# Side-chain swaps in a minibinder against the ATP synthase epsilon chain

The target was the ATP synthase epsilon chain from Hyphomicrobiales.

Target sequence: MAEPFLFDLVTPSALLISEEVQQVVVPGQEGFFTMLRQHAPLMTTLKPGFLEVLKTSGETQRIYVRGGFADATPDSLTILADFAVPETELNADIIDEHIREAEAELEAAAGDMSKYPVAHKRVSDLHDVRRWIIPA

Starting binder: SIEELDRMIAFVELLVERYPDEEDLKEFLDELYEVRENPDEESFEKVAKQFREIAYDFIAYLKEKQQ

The two are predicted to dock like this:
């Protein structure tokens, strides 16, 4: 059994998870990474995707996050998510709403070189989520 | 990075919306906007450190509310 570390998942409205866990796979903007006890310090942004949480019971839970931050230390992981729901509560309506919002942001970013590439990637990442959890 | 700064802004905007009476959050959001208009490494590191402090304080607050 791997040594556990503290995992906090928080949104602006609630603390959704606060417990010791064995492992979290995080959808980082630069790629997925696995958080284990003694992970080197890391602060990075999240892309739309799933947190995959391995609990001390051995059960796994997947949680959709739209975006936010991951702040990892050797003995804790904090996820600040702007939107998060367990996979069991995720449906096409939620993803389609997030896609529409991201498409509006992309249109608004037209001509703004500081915003357009990131907005474009965000739309692409959300479509990836839709394809993988909601088959055509 | 600019993306990190924009993500901080987005999260703090949601906090200000939910906690409109917290003047410190509004002041911090204004500071984030200022850094966004003229970013440099020193000012980014300052606001990133402050953002982490606000995040941990917010988590502590939520943990107390669940008690």
């Amino acid at each position: 059994m791997a040594e556990p570390f503290l995992f906090d998942l928080v949104t602006p409205s609630a603390l959704l998870i606060s417990e010791e866990v064995q492992q979290v796979v995080v959808p980082g903007q630069e790629g997925f990474f696995t958080m284990l006890r003694q992970h080197a310090p890391l602060m990075t942004t999240l892309k739309p995707g799933f947190l995959e949480v391995l609990k001390t019971s051995g059960e796994t839970q997947r949680i959709y996050v739209r975006g936010g931050f991951a702040d990892a230390t050797p003995d804790s992981l904090t996820i600040l998510a702007d939107f998060a729901v367990p996979e069991t509560e995720l449906n096409a309506d939620i993803i389609d709403e997030h896609i529409r919002e991201a498409e509006a942001e992309l249109e608004a970013a037209a001509g703004d070189m500081s915003k357009y590439p990131v907005a474009h990637k965000r739309v692409s990442d959300l479509h990836d989520v839709r394809r993988w959890i909601i088959p055509a | 990075s600019i993306e990190e700064l924009d993500r901080m802004i987005a999260f703090v905007e949601l906090l200000v919306e939910r906690y409109p009476d917290e003047e410190d959050l509004k002041e911090f959001l204004d500071e984030l906007y200022e850094v966004r208009e003229n970013p440099d490494e020193e000012s980014f590191e300052k606001v990133a450190k402050q953002f982490r402090e606000i995040a941990y304080d917010f988590i502590a607050y939520l943990k107390e509310k669940q008690q």

All structures and binding outcomes described here were predicted by computer, and none was measured.

## Swaps at Arg7, Met8, Leu14 and Ile59

The first design had isoleucine in place of binder Arg7, tryptophan in place of Met8, lysine in place of Leu14 and histidine in place of Ile59. The predicted effect was strongly negative. The original residues had touched target Thr45, Phe69, Pro12, Asp82 and Val10. The altered binder could not be placed reliably, so contacts offered no explanation. The starting binder remained the running best.

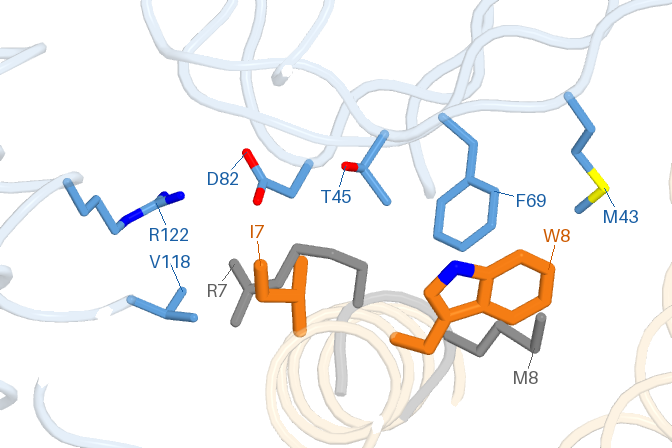
Isoleucine in place of Arg7 and tryptophan in place of Met8, overlaid on the earlier pose, with old side chains gray, new ones orange and target residues, including Thr45 and Phe69, blue. These views use one predicted model apiece and draw its polar contacts as dashes; a bond that most other predictions lack is treated as absent in the text.

## Swaps at Ala10, Val12 and Ile59

With arginine in place of Ala10, threonine in place of Val12 and leucine in place of Ile59, the design was predicted to bind more tightly and became the running best. Binder position 59 shifted from target Val10 to Asp8, position 10 began to graze target Asp82, and position 12 still made no lasting contact. Binder Glu3 traded its hydrogen bond to target Gln29 for a salt bridge with Arg122. No swap could be credited alone.

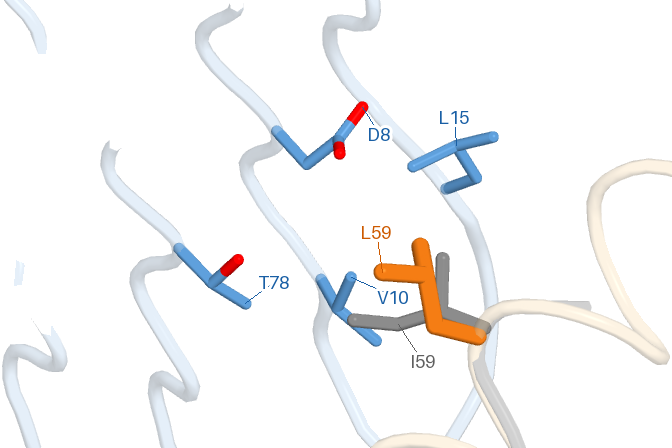
Leucine in place of Ile59, with target Asp8 and Val10.

## Glutamate in place of Arg18

Glutamate in place of Arg18 left predicted binding about the same and was not kept. The arginine had only brushed target Pro12 and Ser13, whereas the glutamate rested against Ser13. Charge seemed to matter little here.

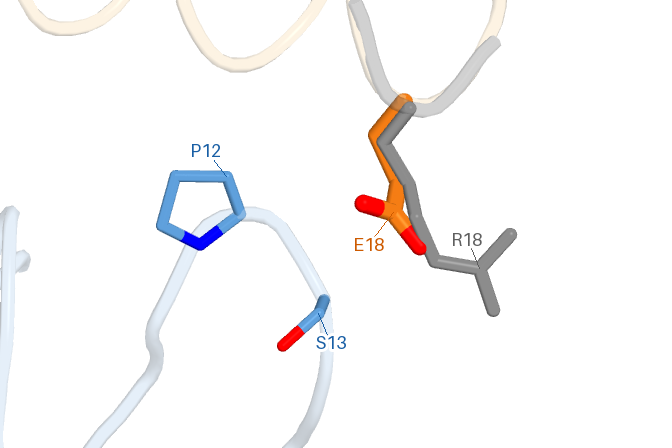
Glutamate in place of Arg18, with target Pro12 and Ser13.

## Swaps at Asp6, Leu15 and Leu59

Tryptophan in place of both binder Asp6 and Leu15, with methionine in place of Leu59, had a negative predicted effect, and the swaps were dropped. Binder Trp6 lay against target Ser114, Lys115 and Val118, where aspartate had only grazed Lys115. Position 15 stayed on target Pro12, and Met59 added target Val10 and Thr78. The wider contact may have been offset elsewhere, since binder Glu3 lost its salt bridge and Tyr56 left target Thr78.

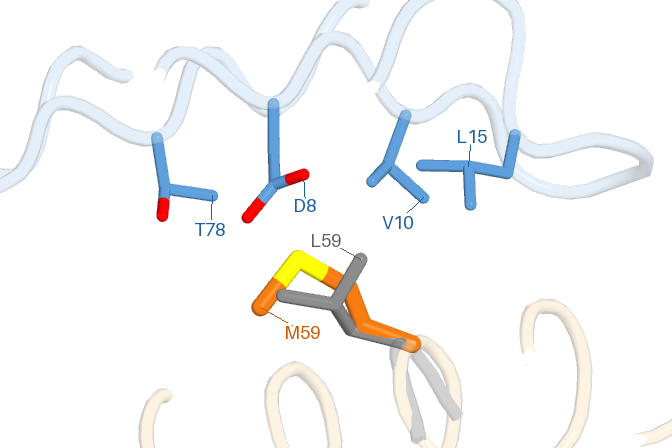
Methionine in place of Leu59, with target Asp8, Val10 and Thr78.

## Leucine in place of Met8

The design with leucine in place of Met8 was predicted to bind more weakly and was set aside. Both side chains met target Phe69, but the binder again lost the Glu3 salt bridge and the contact of Tyr56 with target Thr78. Flexible methionine may have fitted the aromatic ring better than branched leucine.

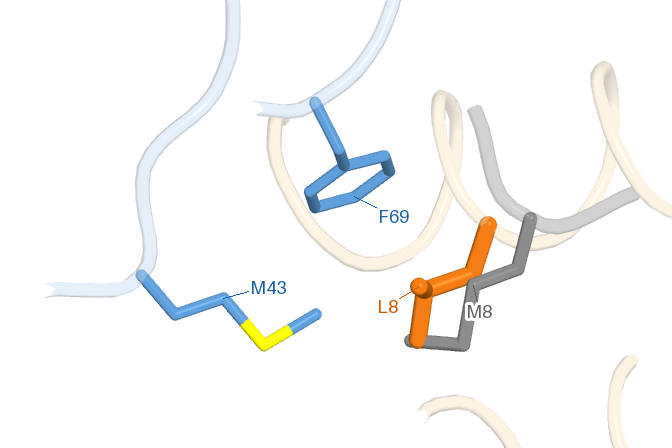
Leucine in place of Met8, with target Met43 and Phe69.

## Swaps at Leu15, Phe51, Ala55 and Leu62

This design combined lysine in place of binder Leu15, glutamate in place of Phe51, valine in place of Ala55 and isoleucine in place of Leu62. It was predicted to bind far more weakly and was discarded. The old residues had covered target Pro12, Phe69, Leu80, Ala14 and Leu15, and no dependable arrangement emerged for the new ones. Bringing charges to that nonpolar surface was a plausible cause, though not an isolated one.

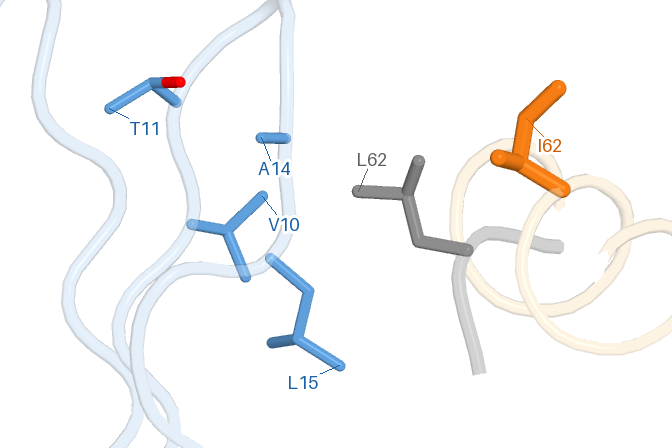
Isoleucine in place of Leu62, overlaid on the earlier pose, with target Ala14 and Leu15.

## Swaps at Arg7, Leu14, Arg18 and Ala48

Next came glutamine in place of Arg7, methionine in place of Leu14, glutamate in place of Arg18 and arginine in place of Ala48. The predicted effect was positive, and all four entered the running best.

Binder Arg7 had sat near the like charge of target Arg122. Neutral glutamine kept the contacts with target Thr45 and Phe69, added Gly68 and hydrogen-bonded to Asp82. Binder Met14 retained leucine's partners, Glu18 met target Ser13, and Arg48 made a new hydrogen bond to the backbone of target Met43. Binder Arg10 gained a salt bridge with target Glu105, while Glu3 exchanged its own for a hydrogen bond to target Thr45. Reduced repulsion and new polar bonds may both have helped.

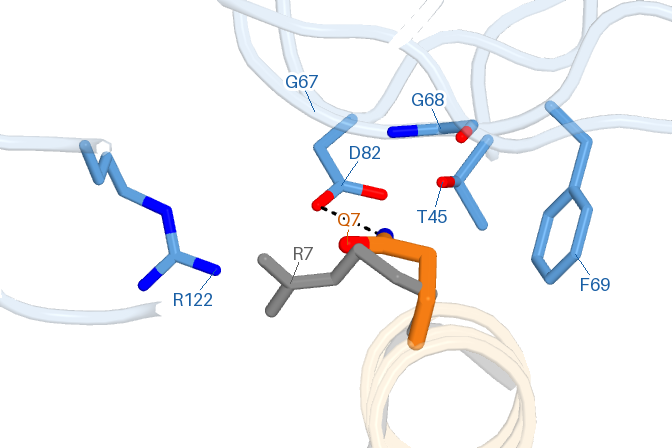
Glutamine in place of Arg7, with target Thr45, Phe69, Asp82 and Arg122.

## Tryptophan in place of Arg52

With tryptophan in place of Arg52, the design was predicted to bind more tightly and became the running best. Arginine had touched target Met43 and formed a salt bridge with Asp71. Tryptophan contacted both and also reached target Phe69 and Leu80. Binder Tyr56 gained a hydrogen bond to target Thr78 and Leu59 reached target Leu15, although Arg48 let go of target Met43. Covering this largely nonpolar patch with a broad ring apparently outweighed the lost salt bridge.

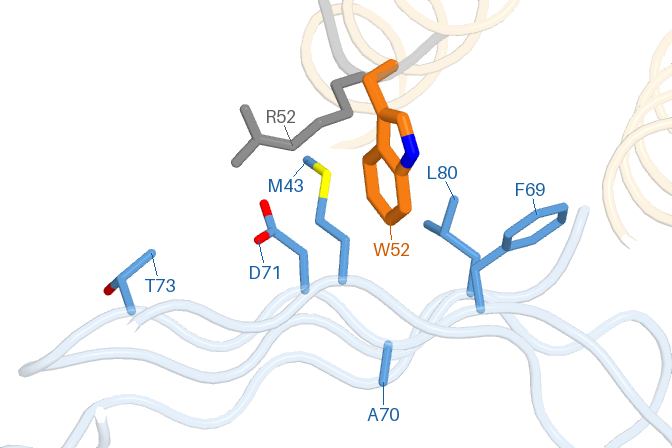
Tryptophan in place of Arg52, with target Met43, Phe69, Asp71 and Leu80.

## Asparagine in place of Gln66

The predicted effect of asparagine in place of Gln66 was neutral, and glutamine stayed. The shorter side chain lost this loop position's contact with target Leu15, suggesting that the contact contributed little.

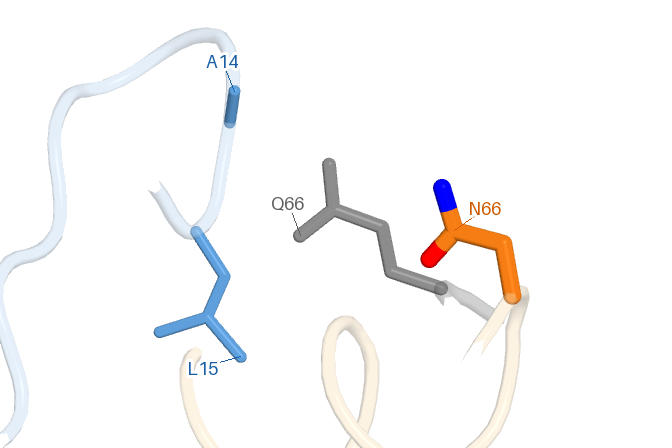
Asparagine in place of Gln66, with target Ala14 and Leu15.

## Swaps at Gln7, Arg36 and Tyr56

Arginine in place of Gln7, glutamate in place of Arg36 and lysine in place of Tyr56 together had a negative predicted effect and were not kept. Binder Glu36 formed a salt bridge with target Lys115, replacing a hydrogen bond to Ser114. However, position 7 lost hydrogen bonds to the backbone of target Leu46 and Gly68 and again put a positive charge near Arg122. Binder Lys56 merely skimmed target Asp71, where tyrosine had hydrogen-bonded to both Asp71 and Thr78. These losses probably exceeded the gain.

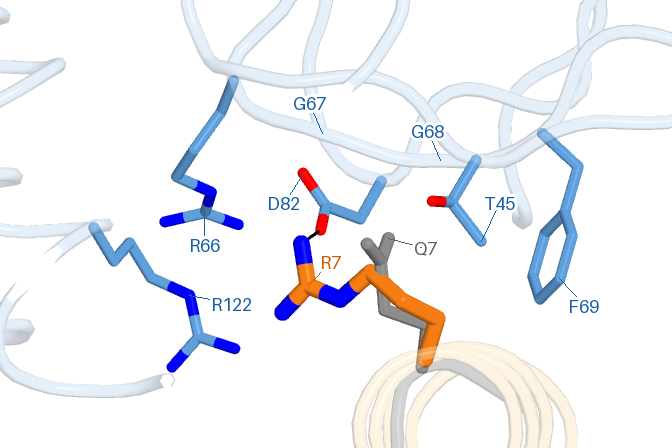
Arginine in place of Gln7, with target Thr45, Gly68 and Arg122.

## Tyrosine in place of Phe11

Tyrosine in place of Phe11 left predicted binding essentially unchanged and was not adopted. The ring still lay against target Pro12 and Leu80, though no longer Ala81, so the extra hydroxyl appeared tolerable but unhelpful.

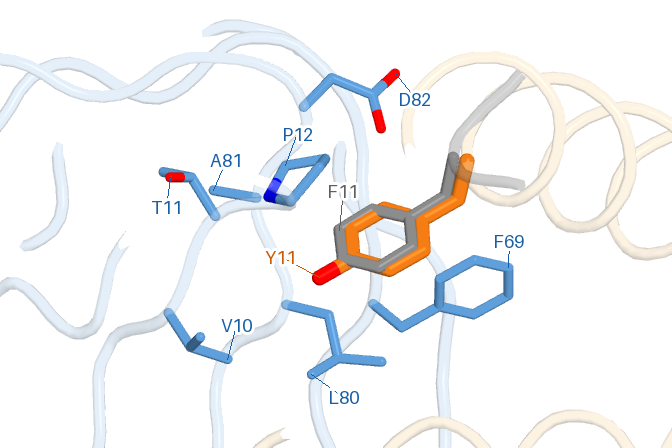
Tyrosine in place of Phe11, with target Pro12, Leu80 and Ala81.

## Phenylalanine in place of Ala55

Phenylalanine in place of Ala55 had a strongly negative predicted effect, so alanine stayed. Alanine had sat against target Leu80. The ring also reached target Val10 and Thr78, but binder Leu59, a helical turn away, lost target Asp8 and Leu15. The added bulk probably kept the third helix from settling closely.

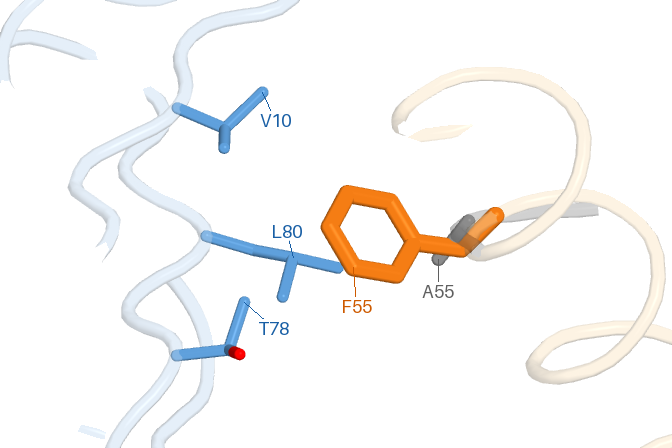
Phenylalanine in place of Ala55, with target Val10, Thr78 and Leu80.

## Asparagine in place of Phe58

With asparagine in place of Phe58, predicted binding matched the running best closely, and the swap was not kept. Ring contacts with target Val10 and Pro12 gave way to a hydrogen bond to the Pro12 backbone, which may have compensated.

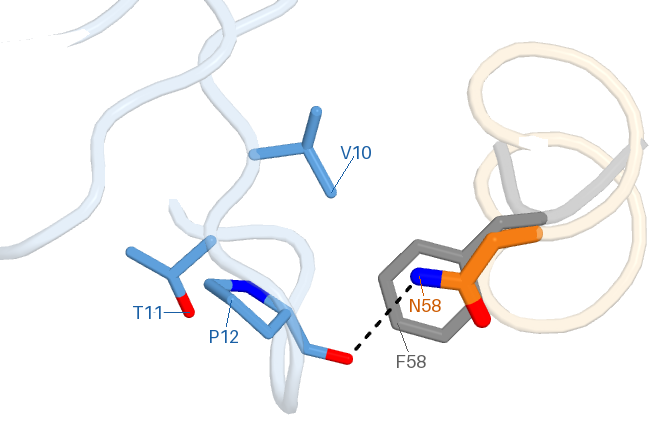
Asparagine in place of Phe58, with target Val10 and Pro12.

## Tryptophan in place of Phe51

The design carrying tryptophan in place of Phe51 was predicted to bind more weakly and was dropped. Either ring met target Phe69 and Leu80, and the only loss was between binder Leu59 and target Leu15. The contacts did not clearly explain the result.

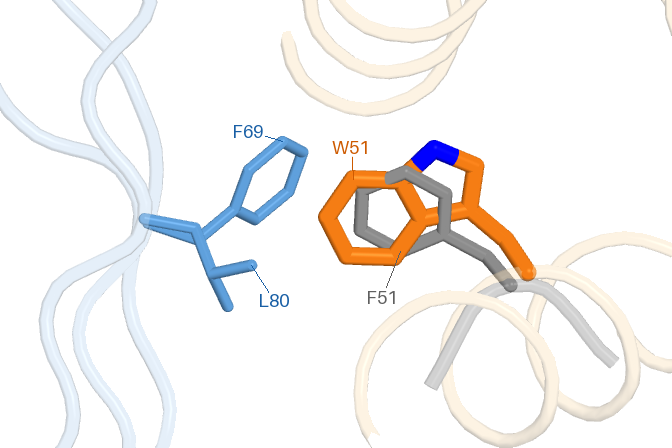
Tryptophan in place of Phe51, with target Phe69 and Leu80.

## Swaps at Glu4, Phe51, Phe58 and Lys63

Serine in place of Glu4 came with aspartate in place of Phe51, tyrosine in place of Phe58 and isoleucine in place of Lys63. The predicted effect was strongly negative, and the running best stood. No trustworthy complex emerged. Placing a charge opposite target Phe69 and Leu80 could have contributed, as could removing the salt bridge between binder Lys63 and target Asp8.

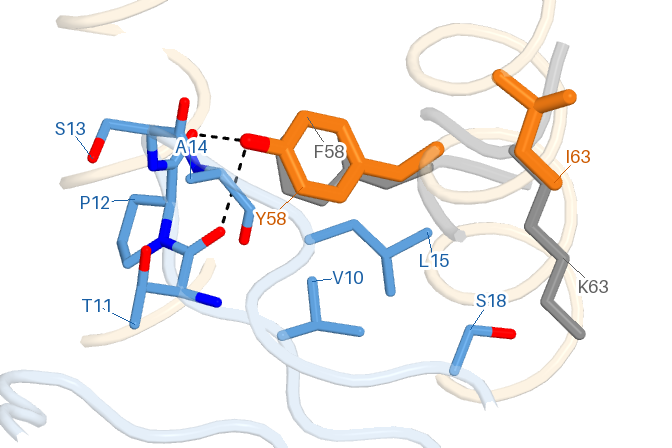
Tyrosine in place of Phe58 and isoleucine in place of Lys63, with target Val10, Pro12 and Leu15.

## Swaps at Ile2, Met8, Phe11 and Gln66

A design with glutamate in place of Ile2, leucine in place of both Met8 and Phe11, and aspartate in place of Gln66 was predicted to bind far more weakly and was discarded. Binder Glu2 and Asp66 made only glancing contacts, and Leu8 stayed on target Phe69. Position 11 kept target Leu80 but exchanged Pro12 and Ala81 for Gly68 and Asp82. Binder Gln7, Arg36 and Tyr56 lost hydrogen bonds. Leucine at position 8 had been unfavorable alone, and removing the ring at position 11 may have added to the cost.

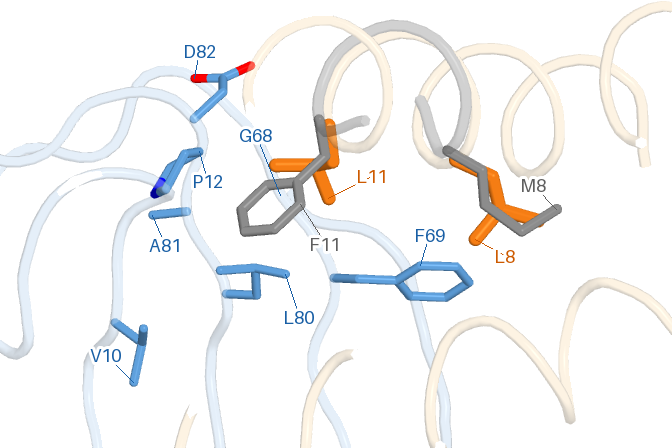
Leucine in place of both Phe11 and Met8, with target Pro12, Phe69 and Leu80.

## The final design and what the target favored

The overall best design arose with tryptophan in place of Arg52 and also carried the earlier swaps to Gln7, Arg10, Thr12, Met14, Glu18, Arg48 and Leu59. Its interface was modelled with confidence, and it was predicted to bind far more tightly than the starting binder.

Final binder: SIEELDQMIRFTEMLVEEYPDEEDLKEFLDELYEVRENPDEESFEKVRKQFWEIAYDFLAYLKEKQQ

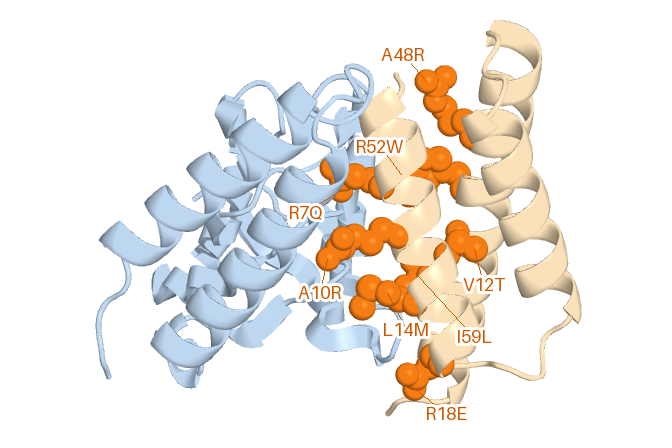
The whole final complex, with the target pale blue, the binder pale orange and side chains that differ from the start as orange spheres.

The predictions favored nonpolar cover of target Pro12, Met43, Phe69 and Leu80 by the binder's first and third helices. This meant methionine at position 8, phenylalanine or tyrosine at 11, phenylalanine at 51, tryptophan at 52 and a small residue at 55. Around that core, the favored design had neutral, hydrogen-bonding Gln7 and Tyr56, with Arg10 and Lys63 paired to acidic target residues, although these were tested only in combinations. Binder positions 18, 58 and 66 tolerated the single swaps tried.

The predictions argued against extra bulk at binder positions 51 and 55 and against leucine at 8. Less certainly, they disfavored an acid at 51 and a positive charge at 7, near target Arg122. A close fit to the nonpolar patch appeared to matter more than simply reaching additional target residues.